The target is a RES domain-containing protein from Streptomyces.

Target sequence: MPNYRPPEQPRGTPGKATLPRGTTLYRVHSGHRDAAAFNPRPSHCLYGGGRFDGTSCDPYPYLYAGTGTAAAVCETLLRSLPFDPDGGPRLLPRVSVEHRRLSTLRLAADTDVVSLTTARDLAAVHQDSWLVHTEASEYAYTRDWAHWIRGHTGPWARGFVWASKREPGDRAVVLFGDRCPPGSVEVVEDGVVDFGTEDGLEWLNSLLEPYFVRIAP

Starting binder sequence: SNYFAGWSESKMVNYMENQLINFLADGDVAGDEGLLAKLIKALFKYAKAAGIDLDSFKKASLKKMKKYFEKQGADEKDFKKLEKKVKKVAKKV

Here is the predicted structure of the unmutated complex.
């Protein structure tokens, strides 16, 4: 059974990783927002939102990205998308993706983060793989742990890095807007795939095919 | 269109209910009122085009939504806000 509550005091030393200046990150985001914009809206303390969001109980701006396009897409679009017991493709409605785009970001500075990638990394924060791989229904608890980790690693920890749940060959990253200096994250102009276009949708379908996912026409 | 080719009605309903919950739980979508309304409307239009009874679909979706968010600690006030958003958009379909 996972430990849903962090200890009052840390006992280990959280792992530190440096994402070097020039590191490329990928983000699937609403086309209504700048790709490098940190989300300023806190999630509800208890329900909805993401694994490591700032909440109205502990607010901070946040930005999620992946180290590869597959992780960025899978982490965003394959949430709560169970396999078809009849063996058919998993369907994503076109309207659920057409407002989004994949953007390419680049770090403008060395960016220190807490590493949550290995079992040793997770043990250093008194956790196991549950923290980074549990389901969205438990995100109230993963956010409690994230807020506890943030509280003991400030100001050096500008985010977390972990093995992507939905594409473990890649890493997922969260960056904290209150800890990243302005201009730390740059948009790479030529690195956009707009899922509202026919070419972008075709690209997305090709990427998703090996995962048995299809976008409706 | 072959959007739901070969699917039973219950499979289509379950799929659509889960998508509604995902829209409401997604902070980027739920925080953009215009976008959220557009997505909810599209989902109800798909259900209508598939021949699903919209009143039954709405009722079942709200029940599943309530159970899902209550498990995460949503109270009745929180649920009423979410319910109101869904009902307002569904009425226009």
């Amino acid at each position: 059974m996972p430990n849903y509550r962090p200890p009052e005091q840390p006992r280990g030393t959280p792992g530190k990783a440096t994402l070097p200046r020039g590191t490329t990150l990928y983000r699937v985001h609403s086309g209504h927002r700048d790709a490098a914009a940190f989300n300023p809206r806190p999630s509800h303390c208890l329900y909805g939102g993401g694994r490591f969001d700032g909440t109205s109980c502990d607010p901070y701006p946040y930005l999620y990205a992946g180290t590869g396009t597959a992780a960025a897409v899978c982490e965003t679009l394959l949430r709560s998308l169970p396999f078809d017991p009849d063996g058919g493709p998993r369907l994503l409605p076109r309207v659920s993706v057409e407002h989004r785009r994949l953007s390419t970001l680049r770090l403008a500075a060395d960016t220190d983060v807490v590493s949550l990638t290995t079992a040793r990394d997770l043990a250093a924060v008194h956790q196991d793989s549950w923290l980074v791989h549990t389901e969205a229904s438990e995100y109230a608890y993963t956010r409690d742990w994230a807020h506890w980790i943030r509280g003991h690693t400030g100001p050096w920890a500008r985010g977390f890095v972990w093995a992507s749940k939905r594409e473990p060959g890649d890493r997922a990253v969260v960056l904290f807007g209150d800890r990243c200096p302005p201009g730390s994250v740059e948009v790479v102009e030529d690195g956009v795939v707009d899922f509202g276009t026919e070419d972008g949708l075709e690209w997305l379908n090709s990427l998703l095919e090996p995962y048995f996912v299809r976008i409706a026409p | 269109s072959n959007y739901f080719a070969g699917w039973s009605e219950s499979k289509m309903v379950n799929y659509m209910e889960n998508q509604l919950i995902n829209f409401l739980a997604d902070g980027d979508v739920a925080g953009d009122e215009g976008l959220l309304a557009k997505l909810i409307k599209a989902l109800f239009k798909y259900a209508k085009a598939a021949g699903i009874d919209l009143d039954s679909f709405k009722k079942a979706s709200l029940k599943k939504m309530k159970k899902y968010f209550e498990k995460q600690g949503a109270d009745e006030k929180d649920f009423k806000k979410l319910e109101k958003k869904v009902k307002k958009v569904a009425k226009k379909v």

All structures and outcomes here are computed, so each verdict reflects a prediction about the interface and not a measured affinity.

How does a variant with Tyr3→Trp and Tyr46→Val compare with the starting binder, the first reference? The binder's loop residue Tyr3 rests against target Ala216 and Pro217, while Tyr46, in helix 2, only grazes target Pro93, Arg94 and Val95.

Prediction: It ranks higher and becomes the reference. Trp3 keeps the old contacts, reaches target Pro93 and hydrogen-bonds to the Pro217 backbone, while Val46 makes no lasting contact. The larger indole ring may explain the gain, but neither substitution is tested alone.

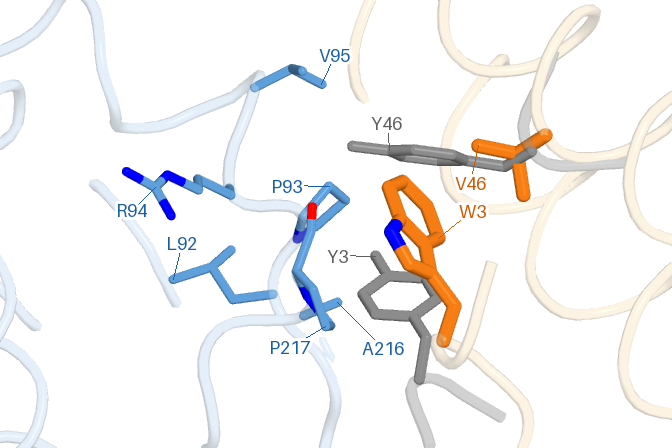
Tyr3→Trp and Tyr46→Val near target Pro93, Val95, Ala216 and Pro217, with old side chains gray, new ones orange and target residues blue. Each close-up shows one of several predicted models, with close polar atoms joined by dashes; only those that persist from model to model count as bonds in the text.

What follows from Lys11→Tyr with Asp26→Glu? Lys11, in helix 1, forms salt bridges with target Asp84 and Asp86, and the loop residue Asp26 pairs with target Arg79 and Arg100.

Prediction: The variant ranks far lower. Tyr11 lies against target Asp84 and Pro85, Glu26 pairs only with Arg100, and the binder shifts, costing Trp3 its hydrogen bond. Lost charge pairing is a likely cause, though the share of each site is unknown.

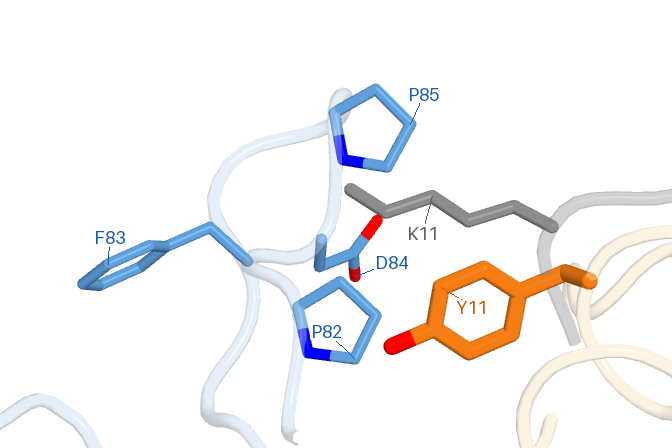
Lys11→Tyr near target Asp84 and Pro85, with the old binder overlaid on the new pose.

What about Lys11→Arg alone, at the helix 1 position that pairs with target Asp84 and Asp86?

Prediction: This substitution is expected to reduce affinity. Arg11 keeps the salt bridge to Asp84 but not to Asp86, and binder Asn22 loses a hydrogen bond to the target's Ser80 backbone. Positive charge alone seems insufficient, and lysine's compact tip may fit this acidic loop better.

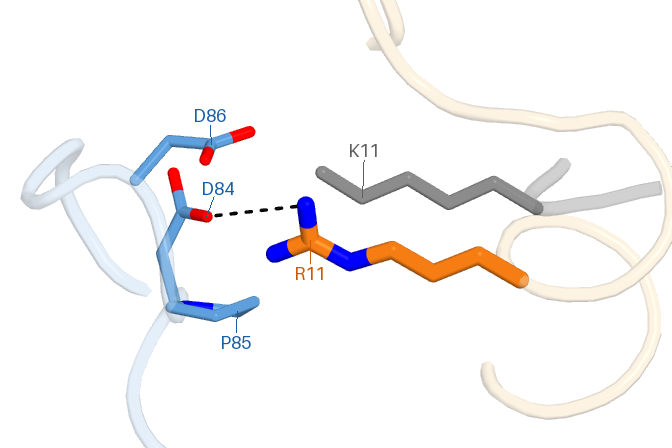
Lys11→Arg beside target Asp84, Pro85 and Asp86.

How does Asp28→Glu fare? The binder's Asp28 sits in a loop and hydrogen-bonds to target Asn39.

Prediction: It ranks about level with the reference and is not kept. Glu28 lies against target His29 and Ser30, hydrogen-bonds to the Ser30 backbone and forms a salt bridge with Arg100. The longer side chain apparently trades its old interaction for others of similar worth.

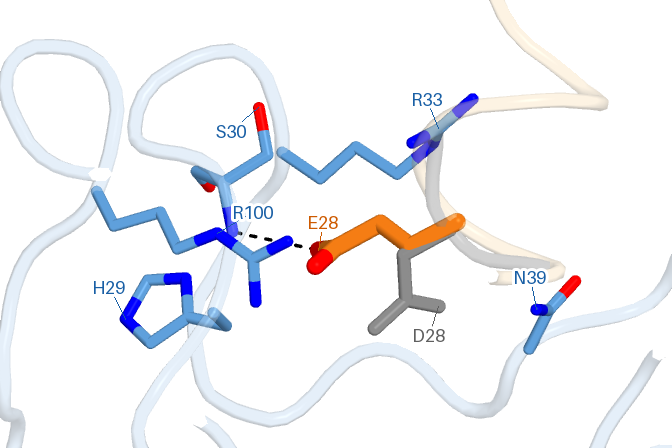
Asp28→Glu among target His29, Ser30, Asn39 and Arg100.

What is the effect of Asp26→Ser, at the loop position that forms salt bridges with target Arg79 and Arg100?

Prediction: The variant scores below the reference. Ser26 offers only a hydrogen bond to Arg100. Binder Asp28 picks up a salt bridge to that arginine, and binder Asn22 bonds to the Arg79 backbone, but these seem not to replace an acid at position 26.

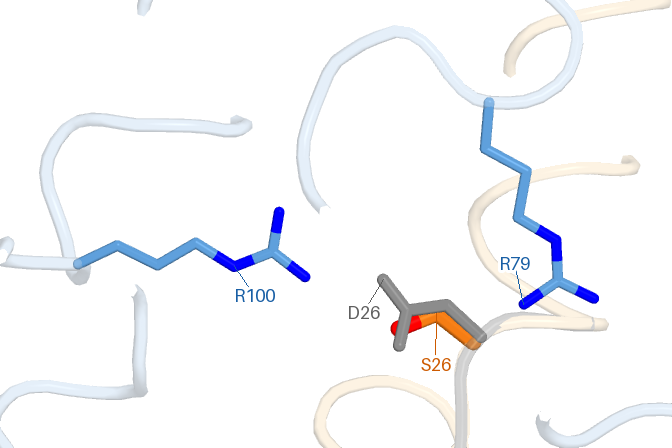
Asp26→Ser beside target Arg79 and Arg100.

Where does Ala74→Val rank? Ala74 lies in the loop between binder helices 3 and 4, against target Tyr47.

Prediction: It ranks far worse. The binder cannot be placed reliably on the target, so there are no new contacts to interpret. A branched side chain may suit this loop or its fit against Tyr47 poorly, but that is conjecture.

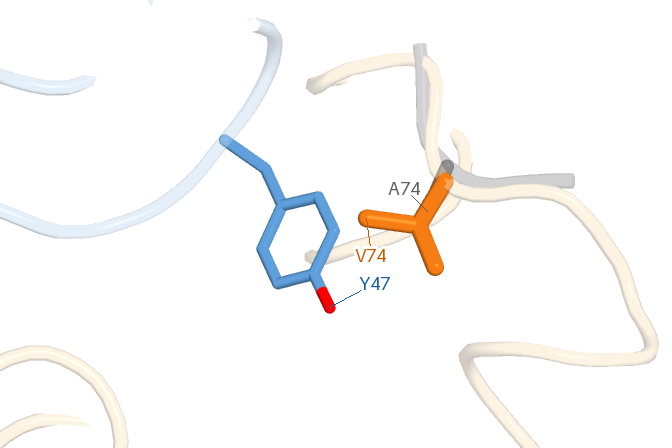
Ala74→Val with target Tyr47.

What happens with Tyr15→Arg and Leu82→Ser together? Tyr15, in helix 1, contacts target Leu91 and Pro93 and hydrogen-bonds to the Leu91 backbone. Leu82, in helix 4, touches target Tyr47.

Prediction: The pair is expected to reduce affinity greatly. Arg15 only brushes the target around Pro82 to Asp84 and Leu91, and Ser82 has no stable contact. The binder shifts, losing the Trp3 hydrogen bond and the salt bridge from Asp26 to target Arg79. Polar side chains probably serve these hydrophobic patches badly, though either substitution could dominate.

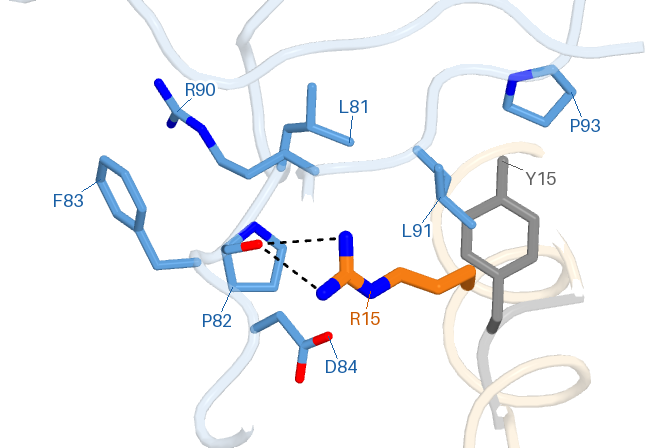
Tyr15→Arg near target Pro82, Phe83, Asp84, Leu91 and Pro93.

How do Leu35→Phe and Lys38→Met, both in helix 2, affect the design? Leu35 rests on target His99, and Lys38 forms a salt bridge with target Glu98.

Prediction: This variant is inferior by the score. Phe35 lies against target Arg100 instead, and Met38 takes over the His99 contact. The cost could come from the missing salt bridge, the bulkier ring or both.

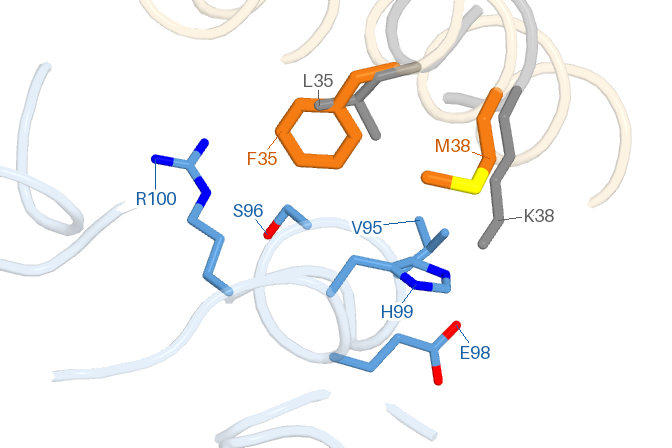
Leu35→Phe and Lys38→Met facing target Glu98, His99 and Arg100.

What comes of combining Lys38→Asp with Ala74→Ile? In the reference, Lys38 of helix 2 pairs with target Glu98, and the loop residue Ala74 touches target Tyr47.

Prediction: The combination scores far below the reference. Asp38 has no lasting contact, Ile74 still meets Tyr47, and binder Tyr15 and Asp26 lose their packing against target Leu91 and salt bridge to Arg79, respectively. Repulsion from Glu98 and branching at position 74 are both plausible causes.

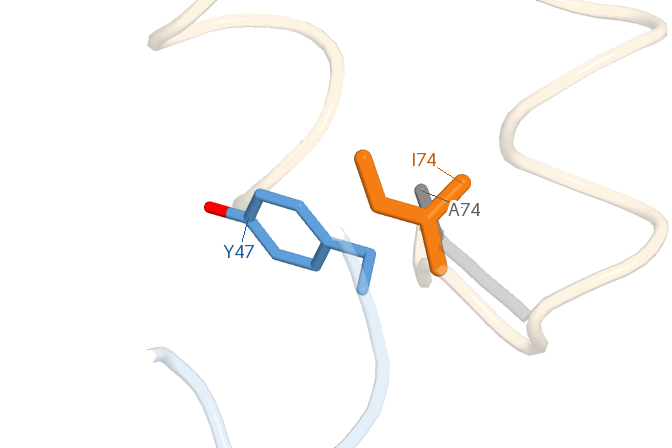
Ala74→Ile with target Tyr47.

How does Leu35→Thr compare, given that this helix 2 leucine lies against target His99?

Prediction: It ranks far higher and is carried into the reference. Thr35 only skims target Val95 and His99. Elsewhere, binder Trp3 moves onto target Pro89 and Leu91, giving up Pro93, Ala216 and its hydrogen bond, while binder Phe4 gains Ala216. The local contacts do not explain so large a gain; perhaps a smaller side chain lets the whole binder settle differently.

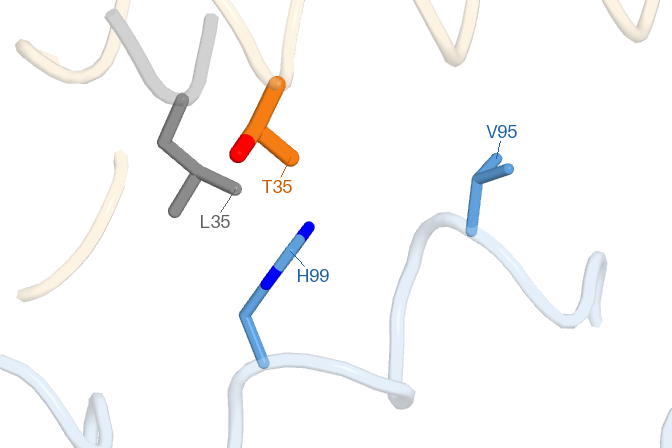
Leu35→Thr near target Val95 and His99.

What do Phe4→Met and Asn22→Gln do together? The loop residue Phe4 contacts target Leu91 and Ala216. Asn22, in helix 1, lies against target Arg79 and makes a network of hydrogen bonds with it and the Leu77 backbone.

Prediction: They are expected to reduce affinity sharply. Met4 has no stable contact, Gln22 turns to touch and hydrogen-bond with target Ser80, and binder Asn18 loses Ser80 and Pro82. The longer amide may overshoot the network, although losing the ring at position 4 could matter as much.

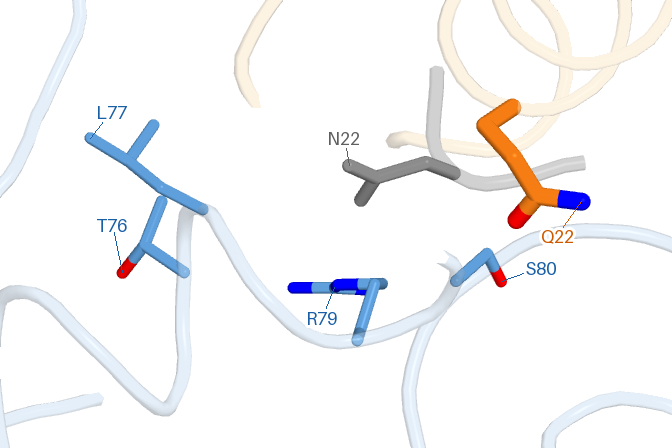
Asn22→Gln beside target Leu77, Arg79 and Ser80.

Where does a variant with Trp7→Tyr and Gln72→Leu stand? Trp7, in a loop, touches target Leu91. Gln72, in helix 3, contacts target Tyr47 and Ser137 and hydrogen-bonds to the Ser137 backbone.

Prediction: It ranks lower. Tyr7 hardly reaches target Asp84 and Leu91, while Leu72 keeps the packing but has no side-chain group for the hydrogen bond. Binder Ile21 also loses target Ser80. Thinner coverage of Leu91 or the missing bond could be responsible.

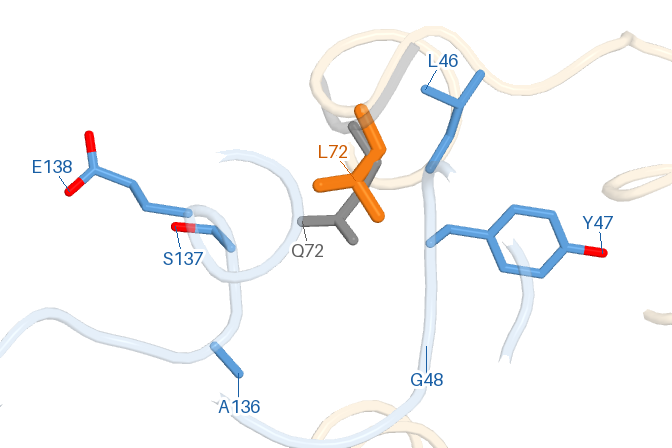
Gln72→Leu near target Tyr47 and Ser137.

What results from Gly27→Trp with Lys38→Leu? The backbone of Gly27, in a loop, hydrogen-bonds to target Asn39, and Lys38 of helix 2 now rests on target Val95.

Prediction: The variant is far inferior by the score. Trp27 lies against target Tyr64, Ala65 and Glu75, and Leu38 still touches Val95. Binder Ala25 exchanges its backbone bond to target Gly50 for one to Arg79. Replacing flexible glycine with a bulky ring may disturb the backbone pairing, but its effect is not isolated.

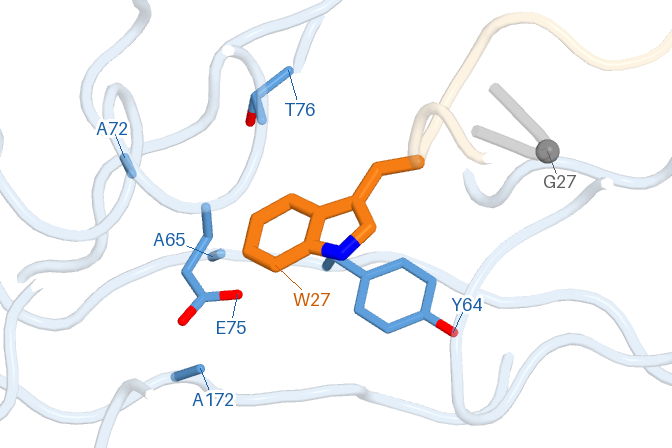
Gly27→Trp near target Tyr64, Ala65 and Glu75, with the old binder overlaid on the new pose.

How does Lys38→Tyr fare alone, at the helix 2 position that touches target Val95?

Prediction: It scores far below the reference. Tyr38 hydrogen-bonds to target Glu98 in place of the Val95 contact. Further off, binder Phe4 loses target Leu91 and Ala216, and Trp3 moves from Pro89 to Pro93 and Ala216. The rigid ring may alter how the binder sits, at a cost the new bond does not repay.

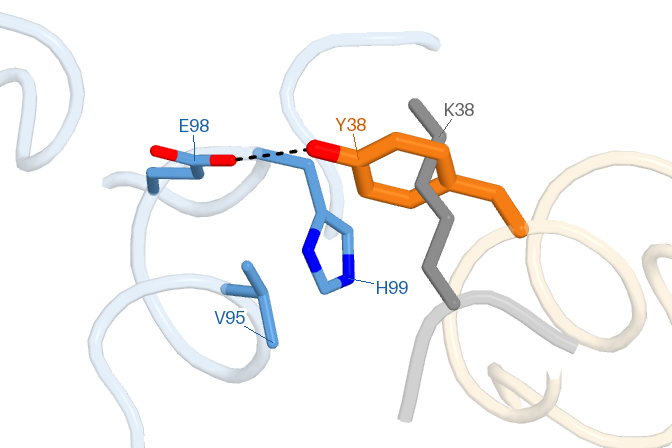
Lys38→Tyr facing target Val95, Glu98 and His99.

What is the effect of Tyr15→Phe with Val46→Tyr, which restores the starting residue at 46? Tyr15, in helix 1, contacts target Leu91 and Pro93 and bonds to the Leu91 backbone. Val46, in helix 2, has no lasting contact.

Prediction: The pair is expected to enhance affinity, and both enter the reference. Phe15 keeps the packing without the hydrogen bond. Tyr46 now meets target Pro93 and bonds to the Pro217 backbone, while binder Trp3 trades Pro89 for Ile215 and Ala216. The hydroxyl at 15 thus seems dispensable here, though the gain cannot be assigned to either substitution.

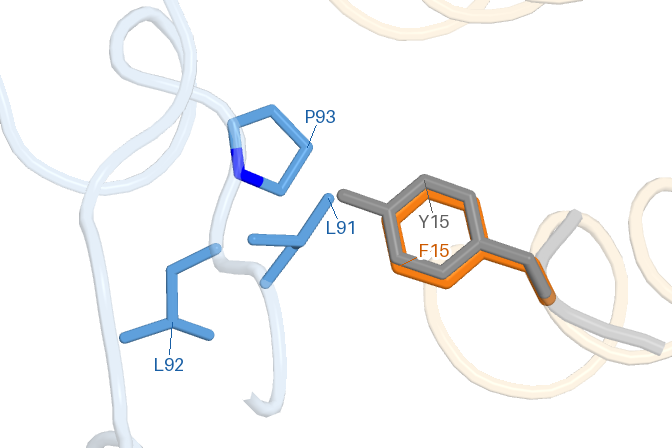
Tyr15→Phe beside target Leu91, Leu92 and Pro93.

What about Tyr68→Leu? This helix 3 tyrosine makes only glancing contact with target Gly48, Ala136 and Ser137.

Prediction: The ranking is essentially unchanged, and the reference keeps Tyr68. Leu68 has no stable contact, which suggests that this peripheral position contributes little with either residue.

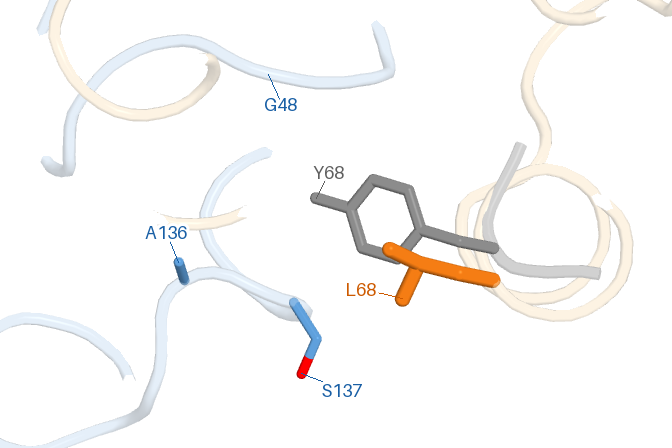
Tyr68→Leu near target Gly48, Ala136 and Ser137.

How does Asp26→Leu compare? In the current reference, this loop aspartate forms a salt bridge with target Arg100.

Prediction: The variant ranks worse. Leu26 touches target Thr76 instead, and binder Asn22 loses hydrogen bonds to target Leu77 and Arg79. As with serine, removing the charge beside Arg100 is the likely cost, here compounded by disruption of the neighbouring network.

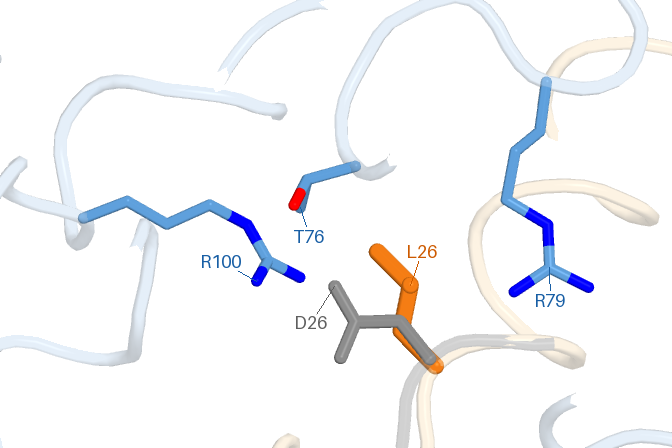
Asp26→Leu among target Thr76, Arg79 and Arg100.

The best design overall carries Tyr3→Trp, Tyr15→Phe and Leu35→Thr, with position 46 back to tyrosine. It ranks far higher than the start, and its interface is predicted with confidence.

Final binder sequence: SNWFAGWSESKMVNFMENQLINFLADGDVAGDEGTLAKLIKALFKYAKAAGIDLDSFKKASLKKMKKYFEKQGADEKDFKKLEKKVKKVAKKV

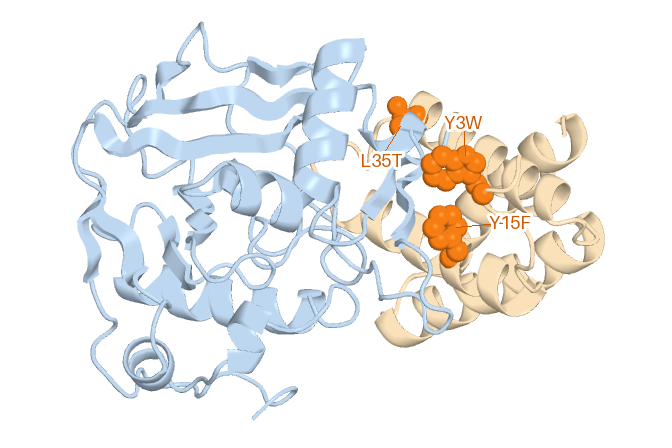
The whole final complex, with the target pale blue, the binder pale orange and the side chains that differ from the start as orange spheres.

The predictions favor a binder that covers the target's Leu91, Pro93 and Arg214 to Pro217 with aromatic side chains, here Trp3, Phe4, Trp7, Phe15 and Tyr46. They also favor specific charge pairs: Lys11 against target Asp84 and Asp86, and Asp26 against target Arg100. Binder Asn22 and the backbone of Leu24, Ala25 and Gly27 supply hydrogen bonds, while Phe69, Gln72, Ala74 and Asp78 gather around target Tyr47. In helix 2, the preference is for a small threonine at 35, the clearest gain from a single substitution, and lysine at 38 beside target Val95.

Single substitutions argue against arginine at 11, serine or leucine at 26, tyrosine at 38 and valine at 74. Paired ones warn, less conclusively, against arginine at 15, a longer amide at 22, bulk at 27 or 35, and losing the ring at 4 or the amide at 72. Glutamate at 28 and leucine at 68 are tolerated, with no predicted benefit.